Client: The target is UPF0434 protein X737_31645 from Hyphomicrobiales: MVDGREGKKVNVDPKLLELLACPLTKGPLSWDPERGELISRVARLAYPVRDGIPIMLPSEARSLPFDDGLPPPRLGGPS

The starting minibinder is: PSRRELIYRLILTSARIIENKEDKEEAKEKLKLIRKAFKELDDEKLAKKILKRYLKIAKERGKGEWFEEIIKEVLKD

Consultant: All structures and outcomes here are computed, and none has been confirmed by experiment.

Client: What happens on changing the binder's alanine 15 to leucine and tyrosine 54 to aspartate?

Consultant: Ala15, in helix 1, touches the target's Met56 and Leu57. Tyr54, in helix 3, lies against target Ile55 and Leu57 and hydrogen-bonds to the backbone of Pro54 and Met56. Predicted affinity is far lower, with no reliable placement of the binder. Leucine may crowd the interface, and aspartate probably cannot replace the ring or its reach.

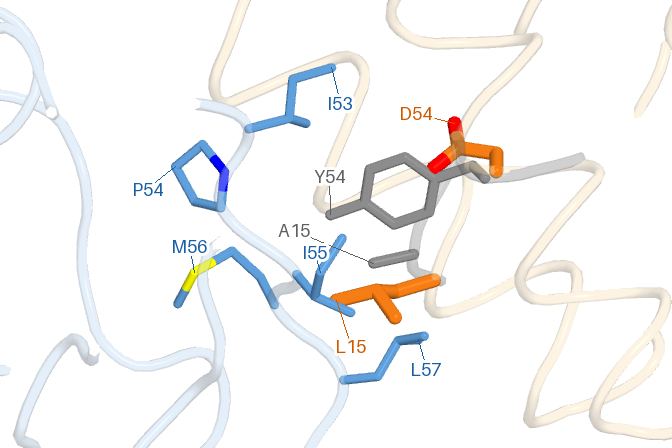
Alanine 15 to leucine and tyrosine 54 to aspartate, overlaid on the earlier pose near target residues Ile53 to Leu57, with old side chains gray, new ones orange and the target's blue. These views use one predicted model apiece and draw its polar contacts as dashes; the text follows the consensus of the predictions, so the two can differ.

Client: And alanine 15 to glutamine with glutamate 19 to aspartate?

Consultant: Ala15 meets target Met56 and Leu57. Glu19, a turn further along, touches target Leu57 and Pro58 and hydrogen-bonds to Ser59, including its backbone. The candidate ranks far worse, and its position is uncertain. A larger, polar side chain may fit poorly at 15, but the changes are not separated here.

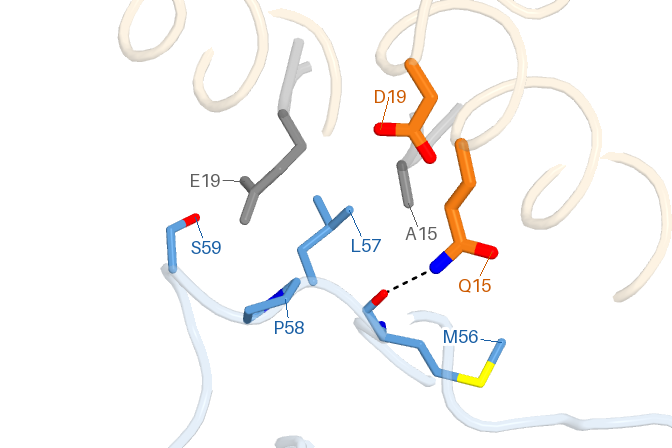
Alanine 15 to glutamine and glutamate 19 to aspartate, near target residues Met56 to Ser59.

Client: How about isoleucine 50 to leucine and tyrosine 54 to threonine?

Consultant: Ile50, in helix 3, rests on target Ile53, while Tyr54 contacts the target from Pro54 to Leu57. Computed binding drops sharply, leaving no trustworthy pose. Threonine is probably too short for tyrosine's backbone hydrogen bonds, though leucine could contribute to the loss.

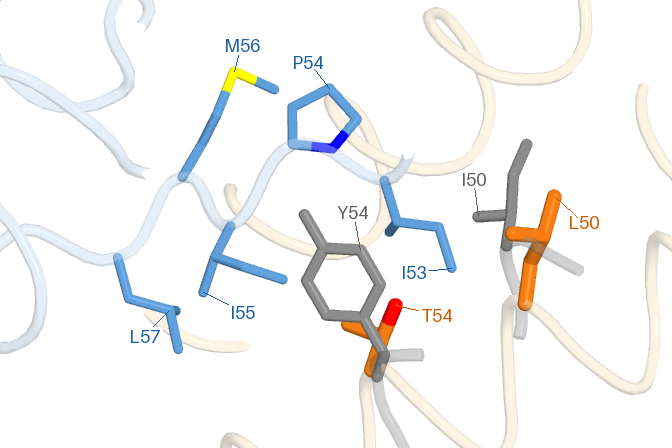
Isoleucine 50 to leucine and tyrosine 54 to threonine, near target residues Ile53 to Leu57.

Client: What of isoleucine 7 to methionine and tyrosine 8 to alanine?

Consultant: Both are in helix 1. Ile7 has no consistent target contact, and Tyr8 leans on target Leu19 and Leu20. Predicted affinity increases, making this the current lead. Met7 reaches target Leu16, and Ala8 still touches Leu19. Flexible methionine may suit this leucine patch, or removing the ring may let the helix settle.

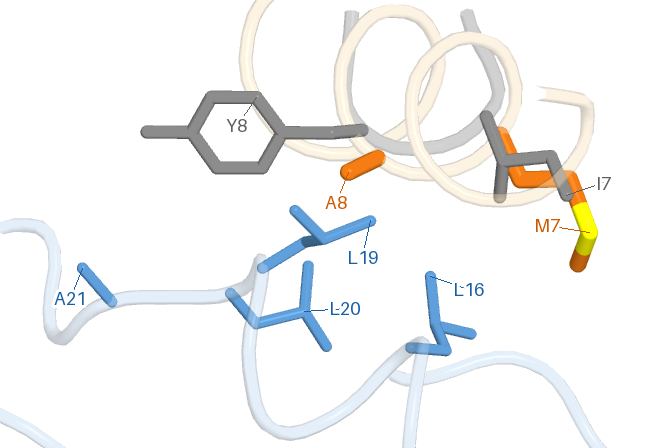
Isoleucine 7 to methionine and tyrosine 8 to alanine, beside target Leu16, Leu19 and Leu20.

Client: Suppose we change glutamate 5 to lysine and alanine 15 to proline?

Consultant: In the current lead, Glu5 of helix 1 touches target Leu19, and Ala15 meets Met56 and Leu57. This candidate is predicted to bind much worse and has no dependable pose. Proline lacks the backbone hydrogen that a helix needs, so distortion of helix 1 is a plausible cause.

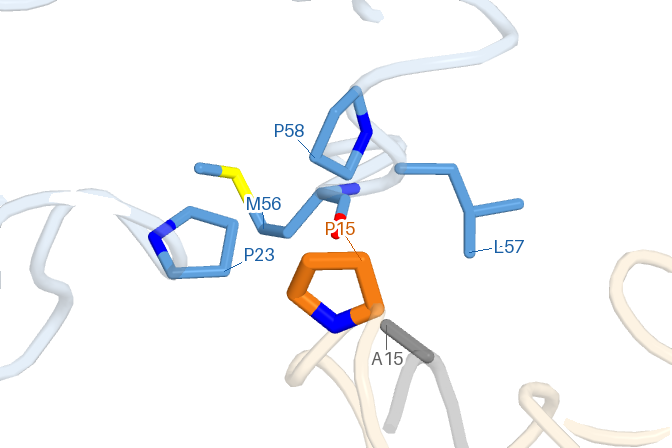
Alanine 15 to proline, overlaid on the earlier pose near target Pro23, Met56 and Leu57.

Client: What about arginine 4 to tyrosine and lysine 21 to glycine?

Consultant: Arg4, early in helix 1, touches target Asp13 and Lys15 and forms a salt bridge with Asp13. Lys21 sits in a binder loop without steady target contact. Computed binding goes up, and both changes join the current lead. Tyr4 hydrogen-bonds to Asp13, keeps both neighbours and adds target Leu16, while Gly21 stays clear. The ring may suit this mixed polar and greasy surface, although a contribution from glycine cannot be excluded.

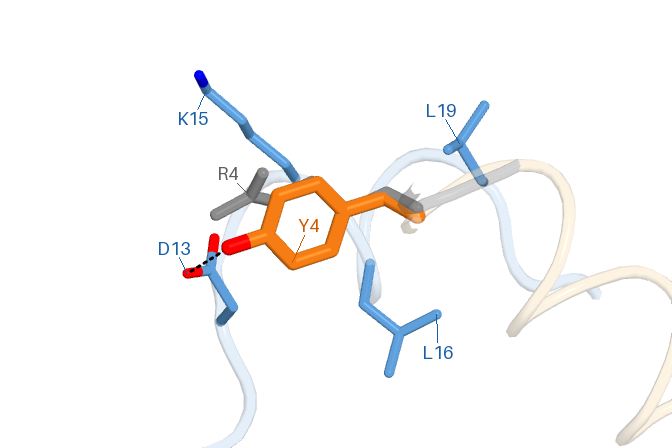
Arginine 4 to tyrosine, beside target Asp13, Lys15 and Leu16.

Client: And glutamate 19 to isoleucine?

Consultant: Glu19 contacts target Leu57 and Pro58 and hydrogen-bonds to Ser59. Predicted affinity is about the same, so the lead stands. Ile19 gives up those hydrogen bonds but touches target Pro23, Leu57 and Pro58. Binder Arg61 shifts its hydrogen bond to the Ser59 backbone, and binder Arg16 nears the like-charged target Lys26. Added nonpolar contact may offset the losses.

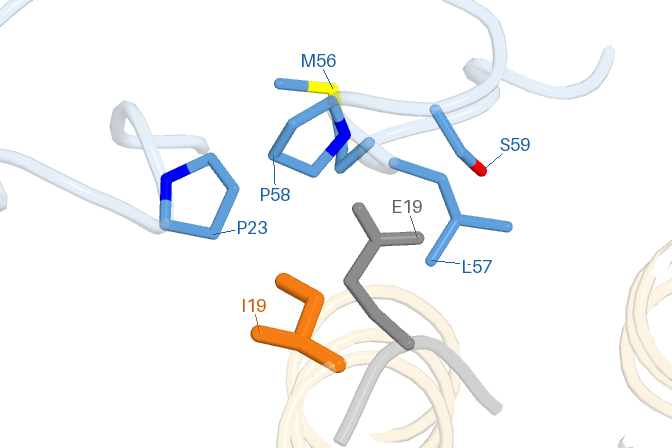
Glutamate 19 to isoleucine, near target Pro23, Leu57, Pro58 and Ser59.

Client: What does arginine 61 to alanine do?

Consultant: Arg61, in helix 3, hydrogen-bonds to target Ser59. The candidate ranks about level and is not kept. Ala61 only grazes target Glu60, and binder Glu19 loses its bond to the Ser59 backbone. These polar contacts seem to add little, perhaps because water can replace them.

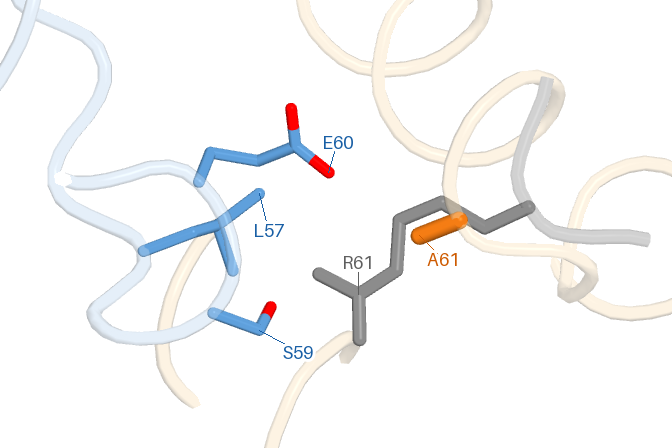
Arginine 61 to alanine, near target Leu57, Ser59 and Glu60.

Client: How about arginine 53 to methionine with arginine 61 to tyrosine?

Consultant: Arg53, in helix 3, lies against target Arg50, Ile53 and Ile55, and Arg61 bonds to Ser59. Computed binding is essentially unchanged, as is the lead. Met53 keeps the same partners, suggesting that a long side chain serves here without a charge. Tyr61 rests on target Ser59 and Glu60. Binder Glu60 gains a salt bridge with target Arg50, while binder Glu19 loses its Ser59 backbone bond.

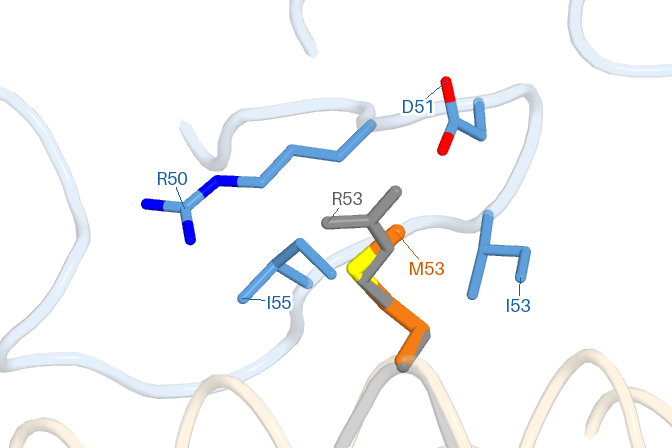
Arginine 53 to methionine, beside target Arg50, Ile53 and Ile55.

Client: And glutamate 19 to aspartate with arginine 61 to lysine?

Consultant: Both original residues hydrogen-bond to target Ser59, and Glu19 also touches Leu57 and Pro58. Predicted affinity holds steady, so neither change is adopted. The shorter Asp19 retains only Leu57. Lys61 bonds to Ser59 and forms a salt bridge with target Glu60, which may compensate. This tolerance points to glutamine 15 as the likelier problem in the earlier pairing with Asp19.

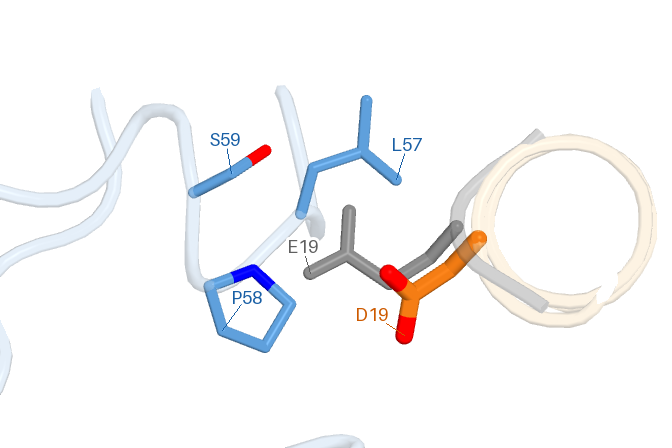
Glutamate 19 to aspartate, near target Leu57, Pro58 and Ser59.

Client: What about alanine 15 to leucine by itself?

Consultant: Ala15 sits against target Met56 and Leu57. Predicted affinity decreases steeply. Leu15 keeps both and adds target Pro23, but other binder residues let go: Ile11 of target Met56, Leu12 of Leu20, and Glu19 of the Ser59 backbone. The extra bulk probably props the helix away, so one new contact comes at its neighbours' expense.

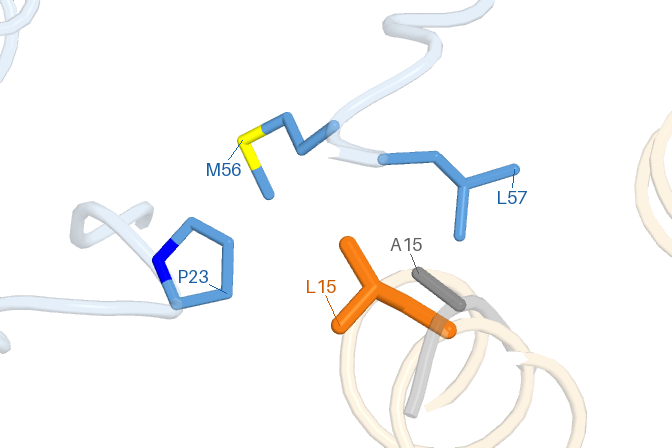
Alanine 15 to leucine, beside target Pro23, Met56 and Leu57.

Client: And glutamate 5 to lysine alone?

Consultant: Glu5 now only brushes target Leu19. The ranking hardly moves, and the lead is retained. Lys5 makes the same faint contact, so charge seems unimportant at this peripheral position. That implicates proline 15 in the earlier paired loss.

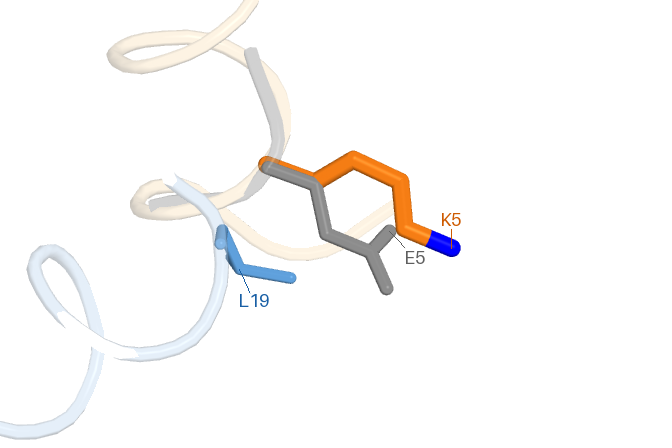
Glutamate 5 to lysine, near target Leu19.

Client: What happens with isoleucine 11 to lysine?

Consultant: Ile11, in helix 1, nestles against target Pro54 and Met56. The candidate is predicted to bind far worse, and cannot be placed with confidence. Lysine would probably bury a charge against nonpolar side chains that cannot make up for its lost water.

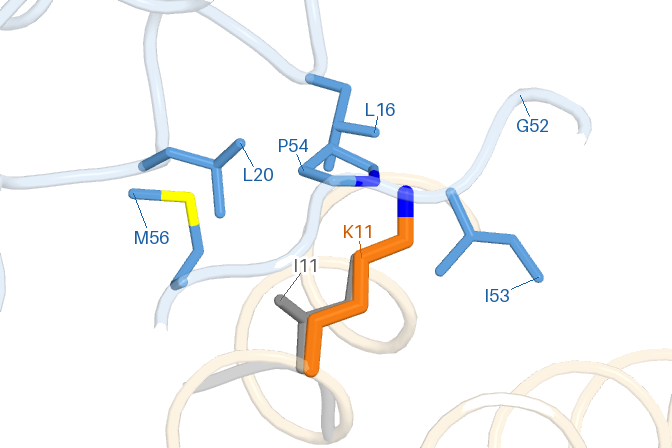
Isoleucine 11 to lysine, overlaid on the earlier pose near target Leu16, Leu20, Pro54 and Met56.

Client: And alanine 8 to methionine with isoleucine 11 to aspartate?

Consultant: Ala8 touches target Leu19, and Ile11 meets Pro54 and Met56. Computed binding goes down heavily, with no credible pose. Position 8 has accommodated tyrosine, so aspartate is the stronger suspect, though not isolated. Position 11 appears to tolerate neither charge.

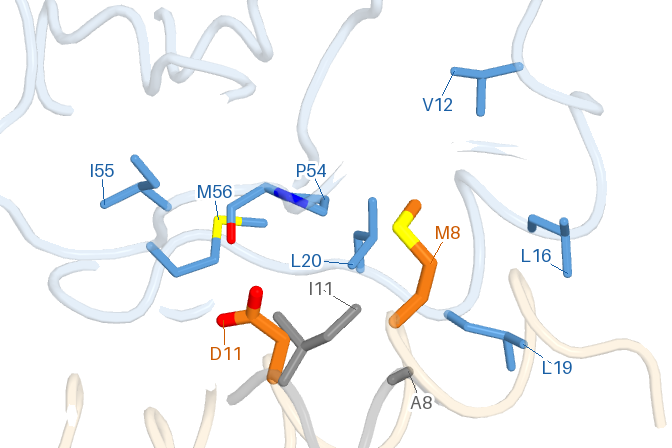
Alanine 8 to methionine and isoleucine 11 to aspartate, near target Leu19, Leu20, Pro54 and Met56.

Client: How does isoleucine 50 to lysine fare?

Consultant: Ile50 rests on target Ile53. It ranks much worse as lysine. Lys50 still touches Ile53, so the contacts alone do not explain the drop. A flexible, charged side chain may cover that hydrophobic residue poorly or unsettle the binder's own packing.

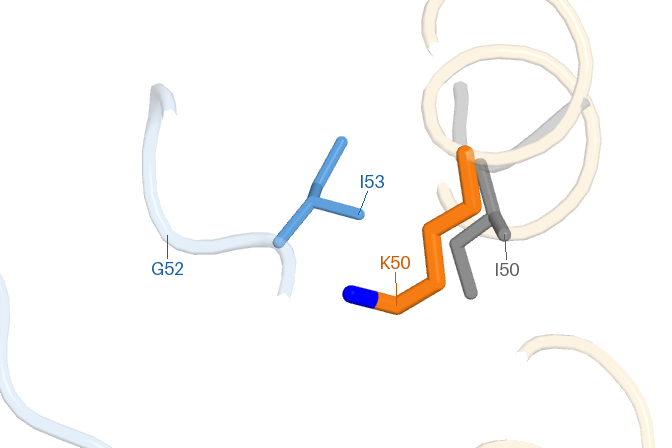
Isoleucine 50 to lysine, beside target Gly52 and Ile53.

Client: What about isoleucine 57 to valine?

Consultant: Binder Ile57, in helix 3, lies on target Ile55 and Leu57. Predicted affinity is higher, and this becomes the current lead. Val57 keeps both partners and adds target Glu60, while binder Arg61 now reaches target Leu57. Trimming a methyl group may let the helix sit closer while staying hydrophobic.

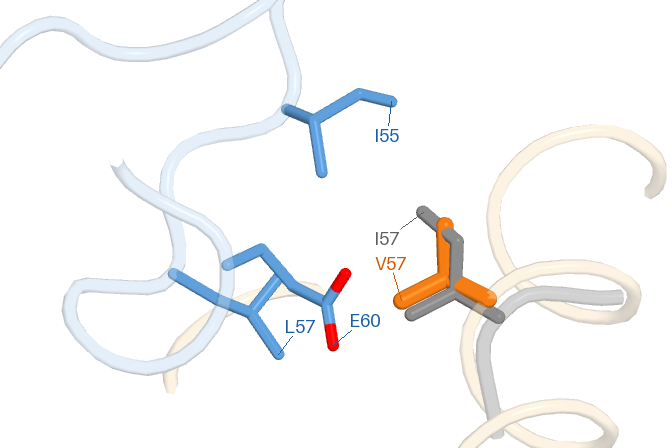
Isoleucine 57 to valine, beside target Ile55, Leu57 and Glu60.

Client: And glutamate 19 to aspartate with arginine 61 to phenylalanine?

Consultant: Glu19 touches the target from Leu57 to Ser59. Arg61 touches Leu57 and forms a salt bridge with target Glu60, and both hydrogen-bond to Ser59. Predicted affinity is lower, so the lead stays. Asp19 keeps only Leu57, and Phe61 merely rests on Ser59. Binder Tyr54 loses target Leu57, and binder Arg16 approaches target Lys26. Earlier candidates with little change kept a hydrogen bond to Ser59 from position 19 or 61, so losing it from both may be the cost.

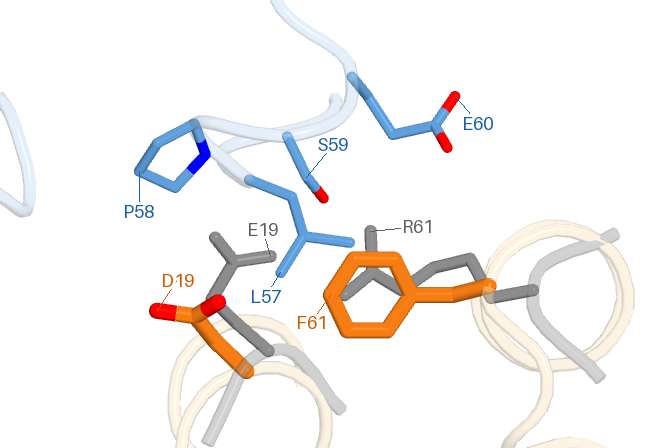
Glutamate 19 to aspartate and arginine 61 to phenylalanine, near target residues Leu57 to Glu60.

Client: Which design is best overall?

Consultant: The current lead, carrying Tyr4, Met7, Ala8, Gly21 and Val57. It has a confidently modelled interface and is predicted to bind far better than the start. Its sequence is: PSRYELMARLILTSARIIENGEDKEEAKEKLKLIRKAFKELDDEKLAKKILKRYLKVAKERGKGEWFEEIIKEVLKD

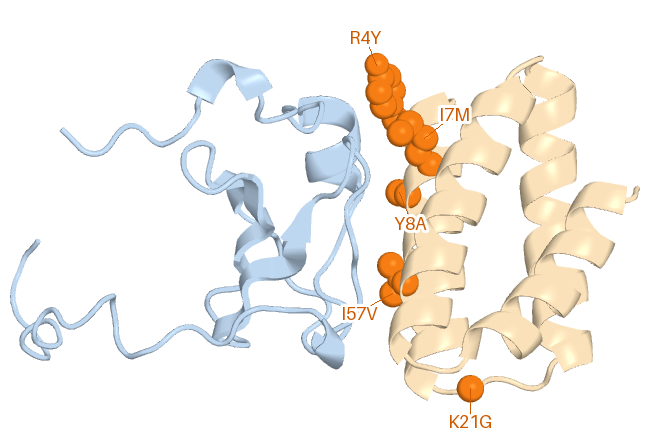
The final complex, with the target pale blue, the binder pale orange and side chains that differ from the start as orange spheres.

Client: What does this target want from a binder?

Consultant: The predictions favor close hydrophobic contact with the target's Ile53 to Leu57 stretch and its Leu16, Leu19 and Leu20 patch. In binder helix 1, that means nonpolar isoleucine at 11 and small alanine at 15. Tyr4, which can hydrogen-bond to target Asp13, and the Met7 and Ala8 pair are also favored, though each arrived with another change.

In helix 3, they favor isoleucine at 50, compact valine at 57, and tyrosine at 54 for the target's backbone, although Tyr54 is never replaced alone. Binder positions 5, 19, 53 and 61 are more permissive, provided, it seems, that 19 or 61 still hydrogen-bonds to target Ser59. The predictions argue against charge at 11, lysine at 50, bulk or proline at 15, and short polar residues at 54.